# Antibody variants against an Anopheles christyi exonuclease domain-containing protein

Target sequence, possibly one domain of the protein: MSQMSVQNLVWIDLEMTGLDVDEDRILEMACIITDSQLNIIAKGPNIIINEPDTVLDRMDSWCKDHHGKSGLIAAVKKSTYSLEQAEKDVLDFVKKYCPQRSCPMA

Starting antibody Fv, with heavy (H:) and light (L:) chains each numbered sequentially: VH: EVQLVESGGGLVQPGGSLRLSCAASGFLLFLHAIHWVRQAPGKGLEWVASIALRSGRTSYADSVKGRFTISADTSKNTAYLQMNSLRAEDTAVYYCARVVKYPDDDTYGYDYWGQGTLVTVSS VL: DIQMTQSPSSLSASVGDRVTITCRASQSISNRLAWYQQKPGKAPKLLIYSASSLQSGVPSRFSGSRSGTDFTLTISSLQPEDFATYYCQQMYRSYSPSTFGQGTKVEIK

The two are predicted to dock like this:
Amino acid sequence: MSQMSVQNLVWIDLEMTGLDVDEDRILEMACIITDSQLNIIAKGPNIIINEPDTVLDRMDSWCKDHHGKSGLIAAVKKSTYSLEQAEKDVLDFVKKYCPQRSCPMA
Amino acid sequence: EVQLVESGGGLVQPGGSLRLSCAASGFLLFLHAIHWVRQAPGKGLEWVASIALRSGRTSYADSVKGRFTISADTSKNTAYLQMNSLRAEDTAVYYCARVVKYPDDDTYGYDYWGQGTLVTVSS
Amino acid sequence: DIQMTQSPSSLSASVGDRVTITCRASQSISNRLAWYQQKPGKAPKLLIYSASSLQSGVPSRFSGSRSGTDFTLTISSLQPEDFATYYCQQMYRSYSPSTFGQGTKVEIK
Repeated sequence: MSQMSVQNLVWIDLEMTGLDVDEDRILEMACIITDSQLNIIAKGPNIIINEPDTVLDRMDSWCKDHHGKSGLIAAVKKSTYSLEQAEKDVLDFVKKYCPQRSCPMA
Repeated sequence: EVQLVESGGGLVQPGGSLRLSCAASGFLLFLHAIHWVRQAPGKGLEWVASIALRSGRTSYADSVKGRFTISADTSKNTAYLQMNSLRAEDTAVYYCARVVKYPDDDTYGYDYWGQGTLVTVSS
Repeated sequence: DIQMTQSPSSLSASVGDRVTITCRASQSISNRLAWYQQKPGKAPKLLIYSASSLQSGVPSRFSGSRSGTDFTLTISSLQPEDFATYYCQQMYRSYSPSTFGQGTKVEIK
């Protein structure tokens, strides 16, 4: 497995239905791997996650406007990915570059 | 498949310490909340501690506050319960459970549980 | 603190009986109540969430209802595999304290 190291860093970026990091739902998940010097070693999946209209409609107006303008809401509605499938894909990607005792996450 | 496996239980003397592990597979632990729930022999279920892993926010039952610490190592996809100053009344099977949030009405439950690990506190 | 008072503590019933278990919250919890089944030596299993919604894979003979702070689990026609202890549980947020009822042991005659 190329470039596997315990010194690698896993970076996961989330777009969410709001600003409550614990309670808001995940709409998009992206993953990259860097070395300890922050050089990008690999770019992993960028996954848009389906959520029902009941979730999307409860976002505040600022979130609806920003995610609507970016096209994220339309992409979420079209997506066939669940959060569970996205987690599996990200796990599979991370295992390629990180030993079991493994890389810190940011 | 989603799985939680507890380990680290055993026999310990009062005042002793144990660390329980909850190894998660099939999902990214840091996106979720994990609770520890215990059950004394012949008794009901008792919530012990919670961690919401994205923020690191934690909560503890009054009976364990100051003695137990919930934590996680997201790089190992594992949650922990550090139990210090153990007492006889801490004797129980300890379960870890994953919290699910139901989006239609913002309600919660435990959708996956581990098999449990037995902690016995006895002289 | 929110207390969940569950009754009865135990009951015996025959196969085919309608069984009702109740749980009362000490204050309003809206519909933030779940029901669990636990068989001896096993971890609990989620049956009902949101007071009345059936978890995937759970037989339709199980149902839940709410009236104010009173919650009911009903087994419409008791089966031999329903011998277990049942718990109600409330939880407000993913990180918040969780409270269980004391449990109801259902024994098959």

All structures and binding outcomes here are computed predictions, and none is measured in an experiment.

## CDR-H1 and CDR-L3

Variant 1 makes the replacements H:H32Y and L:R93S in the starting design, and predicted affinity is lower. Originally, H:H32 lies against and hydrogen-bonds to target E87 (target residues carry no prefix), while L:R93 rests on E23. The variant cannot be placed reliably on the target, so its contacts are unknown. The starting design remains the current lead.

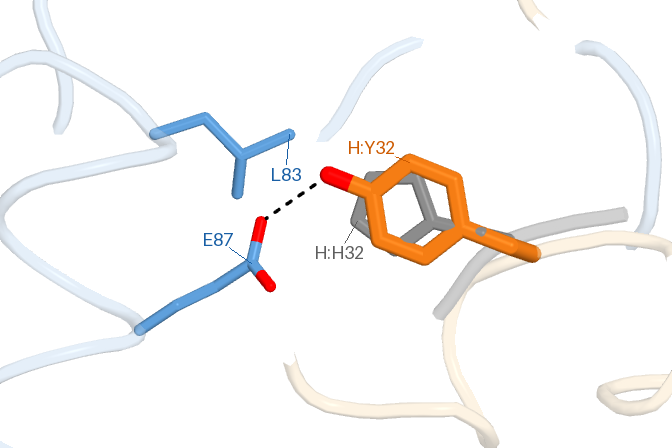
H:H32Y near L83 and E87, with the old side chain gray, the new one orange and target residues blue. Throughout, dashed lines are the polar contacts of just the one model drawn; the discussion ignores those that don't recur across predictions.

Variant 2 pairs H:H32F with L:S94G and is disfavored by the calculation. No trustworthy binding geometry emerges. Phenylalanine cannot make histidine's hydrogen bond to E87, and glycine lacks the hydroxyl that L:S94 offers E23 alongside a backbone bond. Either loss could matter.

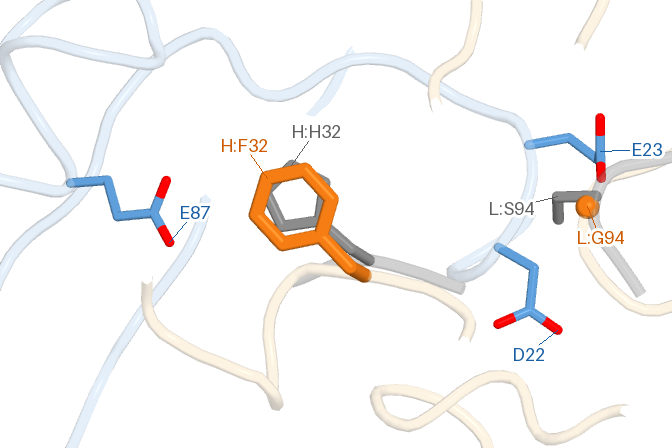
H:H32F and L:S94G with target D22, E23 and E87.

With H:H32Y, H:A52G and L:R93N in variant 3, computed binding goes down, and the complex is again uncertain. H:A52 only grazes D22 in the current lead. A larger ring at H:32 may fit poorly beside E87, but each variant so far also alters a light-chain contact with E23, so the causes cannot be separated.

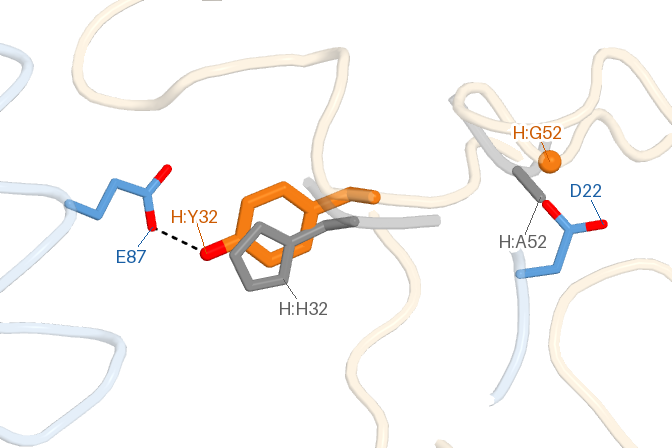
H:H32Y and H:A52G with target D22 and E87.

Variant 4 combines H:L28I, H:L31W and H:D105N, and the calculation disfavors it. In the current lead, H:L28 lies against E87, V90 and L91, H:L31 nestles among I26, M29 and E87, and H:D105 only brushes R58. Tryptophan may be too bulky for the leucine's space, though there is no dependable structure to confirm this.

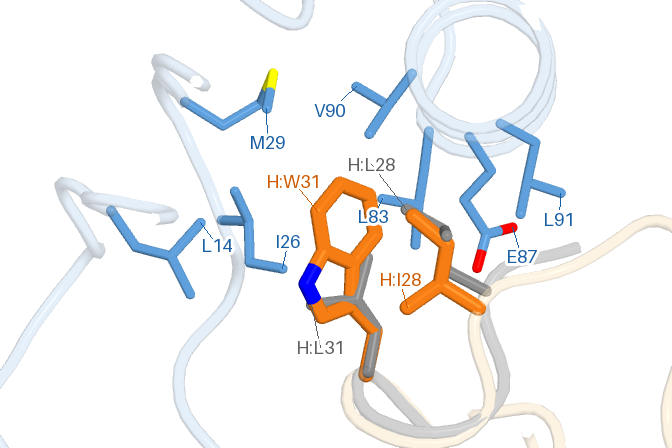
H:L31W and H:L28I among target L14, I26, M29, E87, V90 and L91.

## CDR-H3 and the charged target surface

Variant 5 carries H:H32R and H:D105S, and predicted affinity is about the same. H:R32 turns the hydrogen bond with E87 into a salt bridge and leans on L83, while H:S105 has no lasting contact. However, H:L31 stops packing against E87 and H:Y108 against E23, which may offset the new charge pair. The current lead stays.

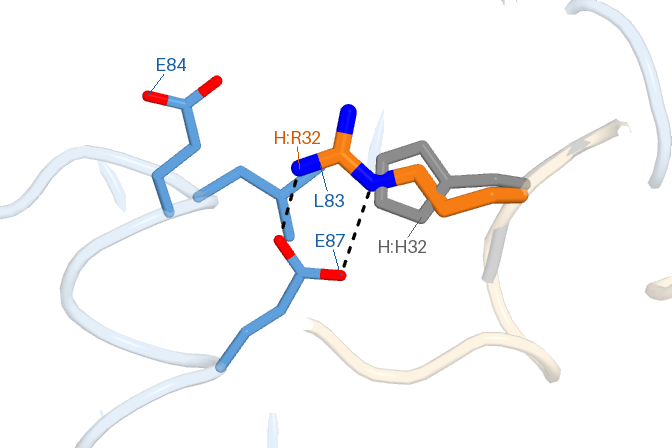
H:H32R beside target L83, E84 and E87.

H:D105R and H:Y108N, in variant 6, leave computed binding essentially unchanged. H:R105 only skims R25 and R58, and H:N108 gives up the tyrosine's hydrogen bond and packing with E23. Elsewhere, H:T107 gains a hydrogen bond to E23 and H:S75 a backbone bond to S102, while packing against I12 and I26 is lost. Neither original side chain seems essential in this design, and neither replacement is kept.

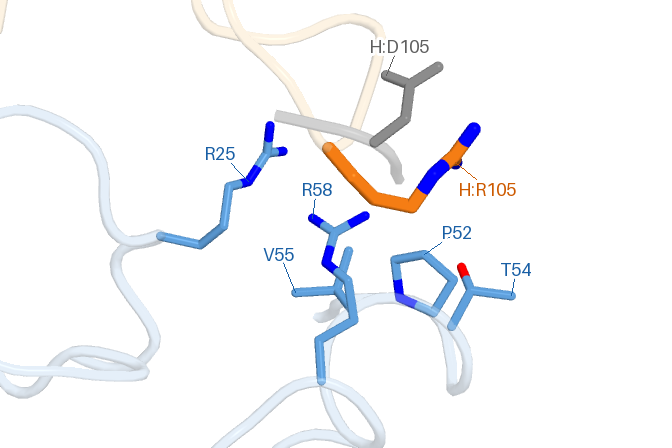
H:D105R near target R25, V55 and R58, with the old binder overlaid on the new pose.

## CDR-H1, CDR-H2 and CDR-L3

Variant 7 introduces H:G26Q, H:F27Q and H:S55R, and predicted affinity is lower. H:G26 and H:F27 hardly reach the target, whereas H:S55 hydrogen-bonds to D22 through backbone and side chain. The variant has no convincing placement. Arginine complements D22 in charge, but may be too long to reproduce serine's close fit.

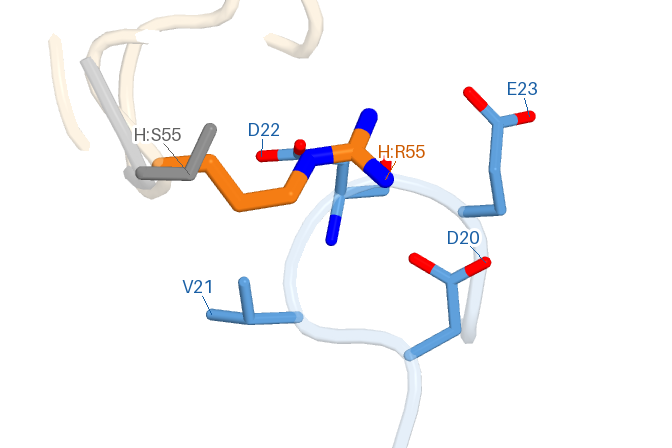
H:S55R near target D20, V21, D22 and E23, with the variant overlaid on the earlier design's pose.

Variant 8, with H:L28K, H:S55K and L:R93K, is disfavored, and its position on the target is unresolved. Lysine at H:28 would bring a charge against the nonpolar V90 and L91. The other replacements remove the hydroxyl that bonds to D22 and change the side chain resting on E23, so all are plausible causes.

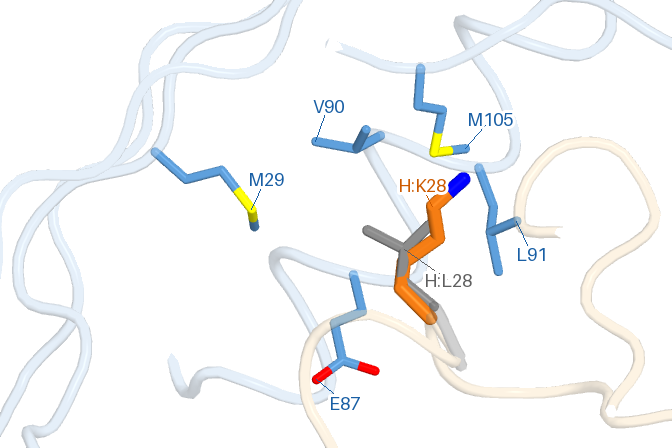
H:L28K near target E87, V90, L91 and M105, with the variant superimposed on the earlier design's pose.

Variant 9 makes H:F27M and L:Y95I, and computed binding goes up. H:M27 stays as marginal to E87 and L91 as the phenylalanine, and L:I95 loses the tyrosine's packing against D22 and E23. Elsewhere, H:R57 gains a salt bridge with D20 and H:S75 a backbone bond with S102, while some packing against I26, V55 and E23 disappears. The benefit may come from a shift of the whole interface, since the replaced residues' own contacts do not explain it. This becomes the current lead.

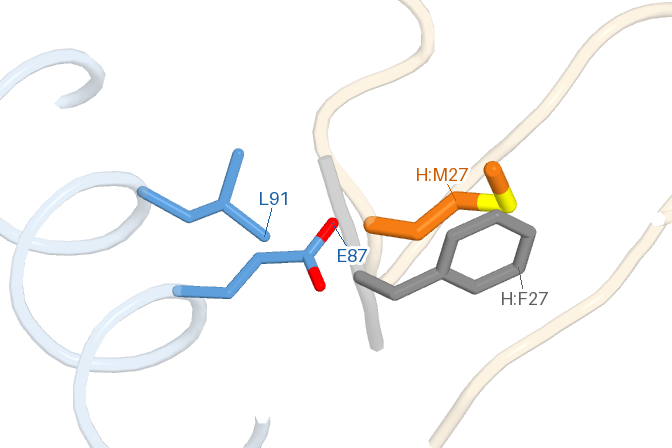
H:F27M beside target E87 and L91.

## The hydrophobic patch and CDR-H3

Variant 10 adds H:L28I and H:D104N, and predicted affinity holds about level. H:I28 retains the leucine's packing and its backbone bond to E87, and also reaches M105. H:N104 keeps the backbone bond to R58 and adds a hydrogen bond to T54, while H:P103 meets P52. These extra contacts bring no clear advantage, and the variant is set aside. Its tolerance of isoleucine adds to the suspicion on H:L31W in variant 4.

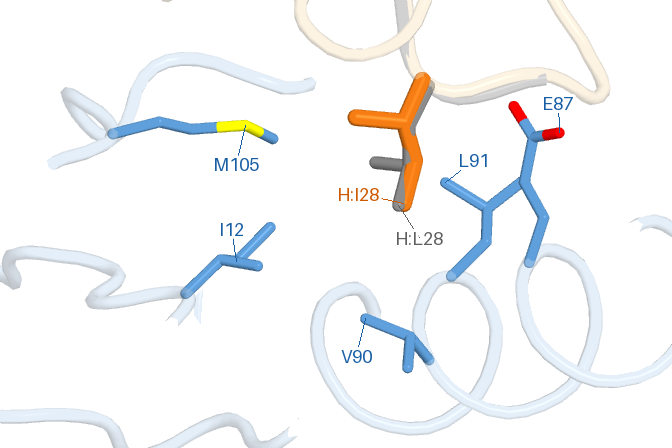
H:L28I among target I12, E87, V90, L91 and M105.

Variant 11 brings H:L31A and H:R54V, and computed binding drops steeply, with no credible complex. In the current lead, H:L31 fits against L14, M29 and E87, while H:R54 lies along V21 and I26 and hydrogen-bonds to the V21 backbone. Alanine probably leaves the hydrophobic patch underfilled, and valine has neither arginine's reach nor its side-chain donors.

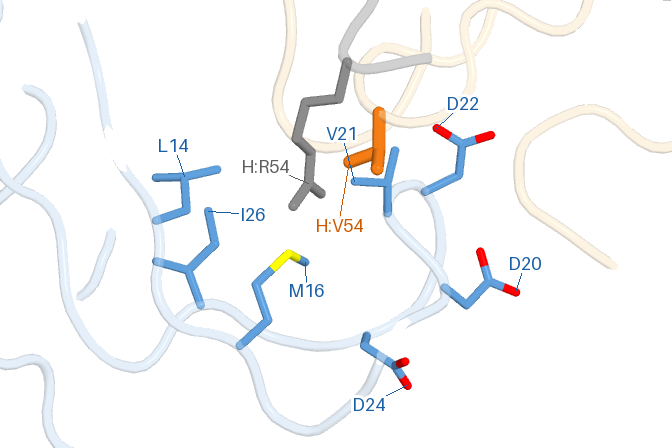
H:R54V near target L14, V21 and I26, with the variant overlaid on the earlier design's pose.

Variant 12 combines H:D104N, H:Y108P and L:R32Y, and is favored by the calculation. None of the new residues holds a stable target contact, so the hydrogen bonds from H:104 to R58 and H:108 to E23 are gone. Packing of H:R54 against I26 and H:S75 against C103 also lapses. However, H:D106 now lies against R25 and forms a salt bridge with it, in addition to R58. Proline restricts the backbone and may help reposition CDR-H3, though its effect is not isolated. All three replacements pass into the current lead.

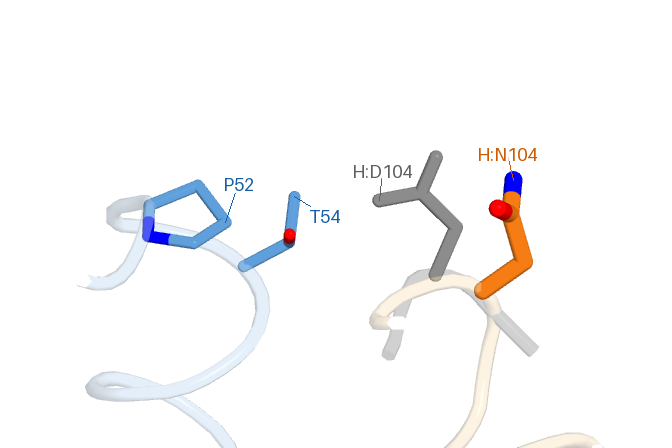
H:D104N near target P52 and T54.

## CDR-H2 and its neighbors at the acidic loop

With H:H32R, H:R54M and H:K101H in variant 13, predicted affinity is lower. H:R32 forms salt bridges with E84 and E87. H:M54 preserves packing against L14 and V21 but loses the hydrogen bond to the V21 backbone, and H:H101 hydrogen-bonds to E23 without lysine's salt bridge. H:D106 also leaves R25, and H:S55 loses its backbone bond to D22. Since variant 5 tolerates H:H32R, the other replacements are likelier causes.

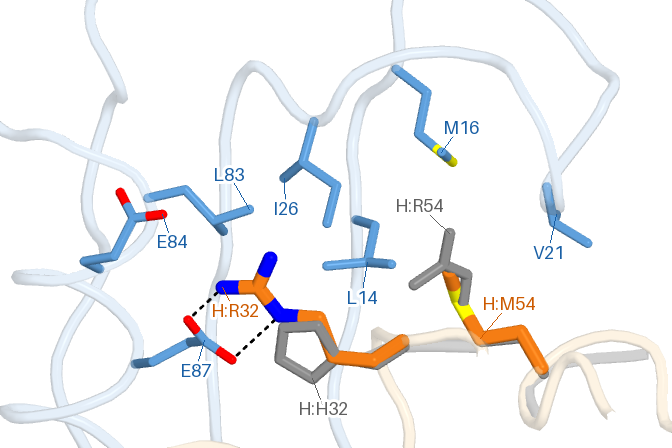
H:R54M and H:H32R with target L14, V21, E84 and E87.

Variant 14 carries H:L31F, H:S55A and H:D106I, and is strongly disfavored. No reliable arrangement is found. Phenylalanine may crowd L14 and M29, alanine lacks a hydroxyl for D22, and isoleucine cannot pair with the charges of R25 and R58. Disturbing these separate sites together could explain the size of the drop.

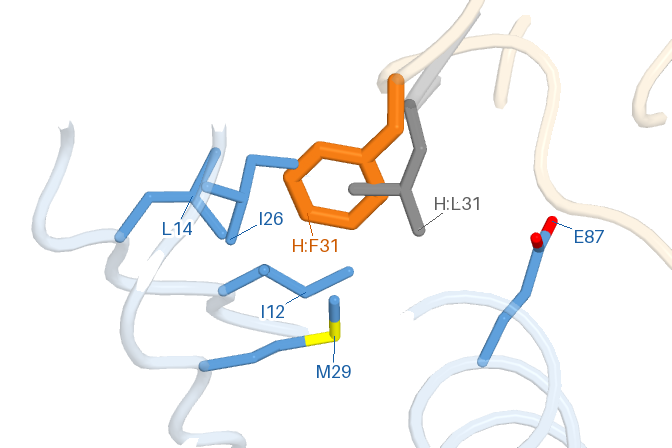
H:L31F near target L14, I26, M29 and E87, with the variant superimposed on the earlier design's pose.

Variant 15 pairs H:A52S with H:D105I, and computed binding goes down. H:S52 hydrogen-bonds to D22 where alanine simply rests against it, but H:S55 loses its backbone bond there. H:D105 has a salt bridge with R58 in the current lead, whereas isoleucine merely brushes R25. The backbone bond to R25 passes from H:K101 to H:Y102, H:P103 leaves R25, and H:N104 meets P52. The aspartate may matter more now than in variants 5 and 6, whose parent lacks that bridge.

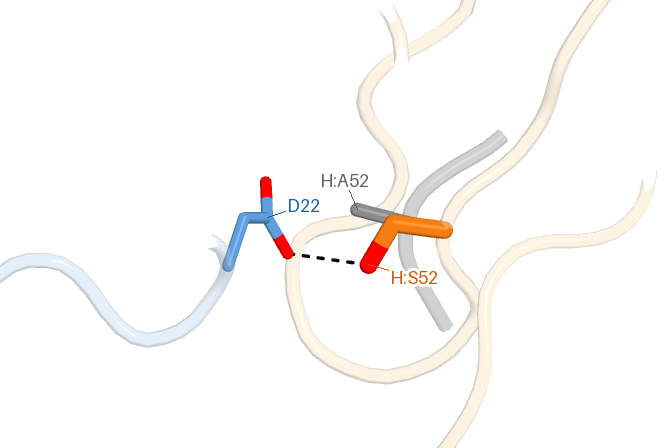
H:A52S beside target D22.

Variant 16 makes H:A52G and L:M91L, and predicted affinity is higher. H:G52 scarcely reaches D22, and L:L91, like the methionine, has no persistent target contact. H:S55 loses its backbone bond to D22, but L:I95 now settles against D22 and makes a backbone hydrogen bond to E23. Removing a methyl group or repacking CDR-L3 may let the target loop approach the light chain. Both replacements are kept, which suggests that variant 3 suffers from its other replacements or its different background.

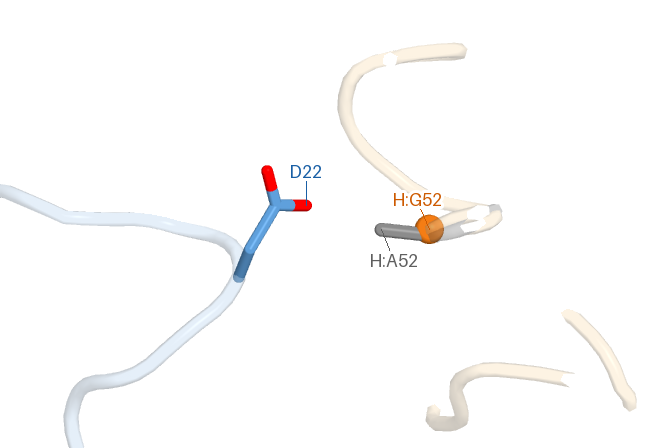
H:A52G beside target D22.

## The whole interface

Variant 16 is the best design overall, carrying H:F27M, H:A52G, H:D104N, H:Y108P, L:R32Y, L:M91L and L:Y95I. Its predicted binding is far better than that of the starting design, and its modelled interface is moderately confident.

Final sequence: VH: EVQLVESGGGLVQPGGSLRLSCAASGMLLFLHAIHWVRQAPGKGLEWVASIGLRSGRTSYADSVKGRFTISADTSKNTAYLQMNSLRAEDTAVYYCARVVKYPNDDTPGYDYWGQGTLVTVSS VL: DIQMTQSPSSLSASVGDRVTITCRASQSISNYLAWYQQKPGKAPKLLIYSASSLQSGVPSRFSGSRSGTDFTLTISSLQPEDFATYYCQQLYRSISPSTFGQGTKVEIK

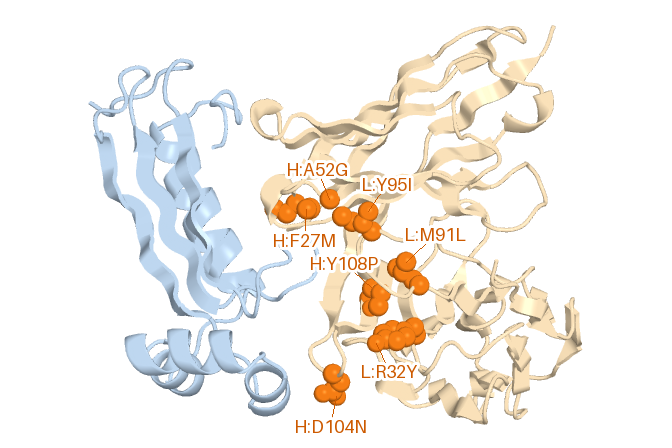
The final complex, with the target pale blue, the binder pale orange and side chains that differ from the start as orange spheres.

The predictions favor nonpolar side chains on the target's hydrophobic patch: leucine or isoleucine at H:28 against V90 and L91, and leucine at H:31 against L14 and M29. The unvaried H:F30 covers I12 and M105. Nearby E87 appears to want a hydrogen-bond donor at H:32, either histidine or arginine.

Along the charged surface, the favored design has H:R54 bonding to the V21 backbone, the small H:S55 and basic H:R57 meeting D22, and H:K101, L:R93 and L:S94 surrounding E23. An acidic H:D106 bridges R25 and R58, with H:P103 alongside.

The calculation disfavors variants that enlarge or shrink H:L31, put lysine at H:28, place phenylalanine or tyrosine at H:32, or replace those polar partners, although each such change comes with others. Predicted gains come from keeping this core and varying peripheral positions, which seems to let neighboring residues fit the target better.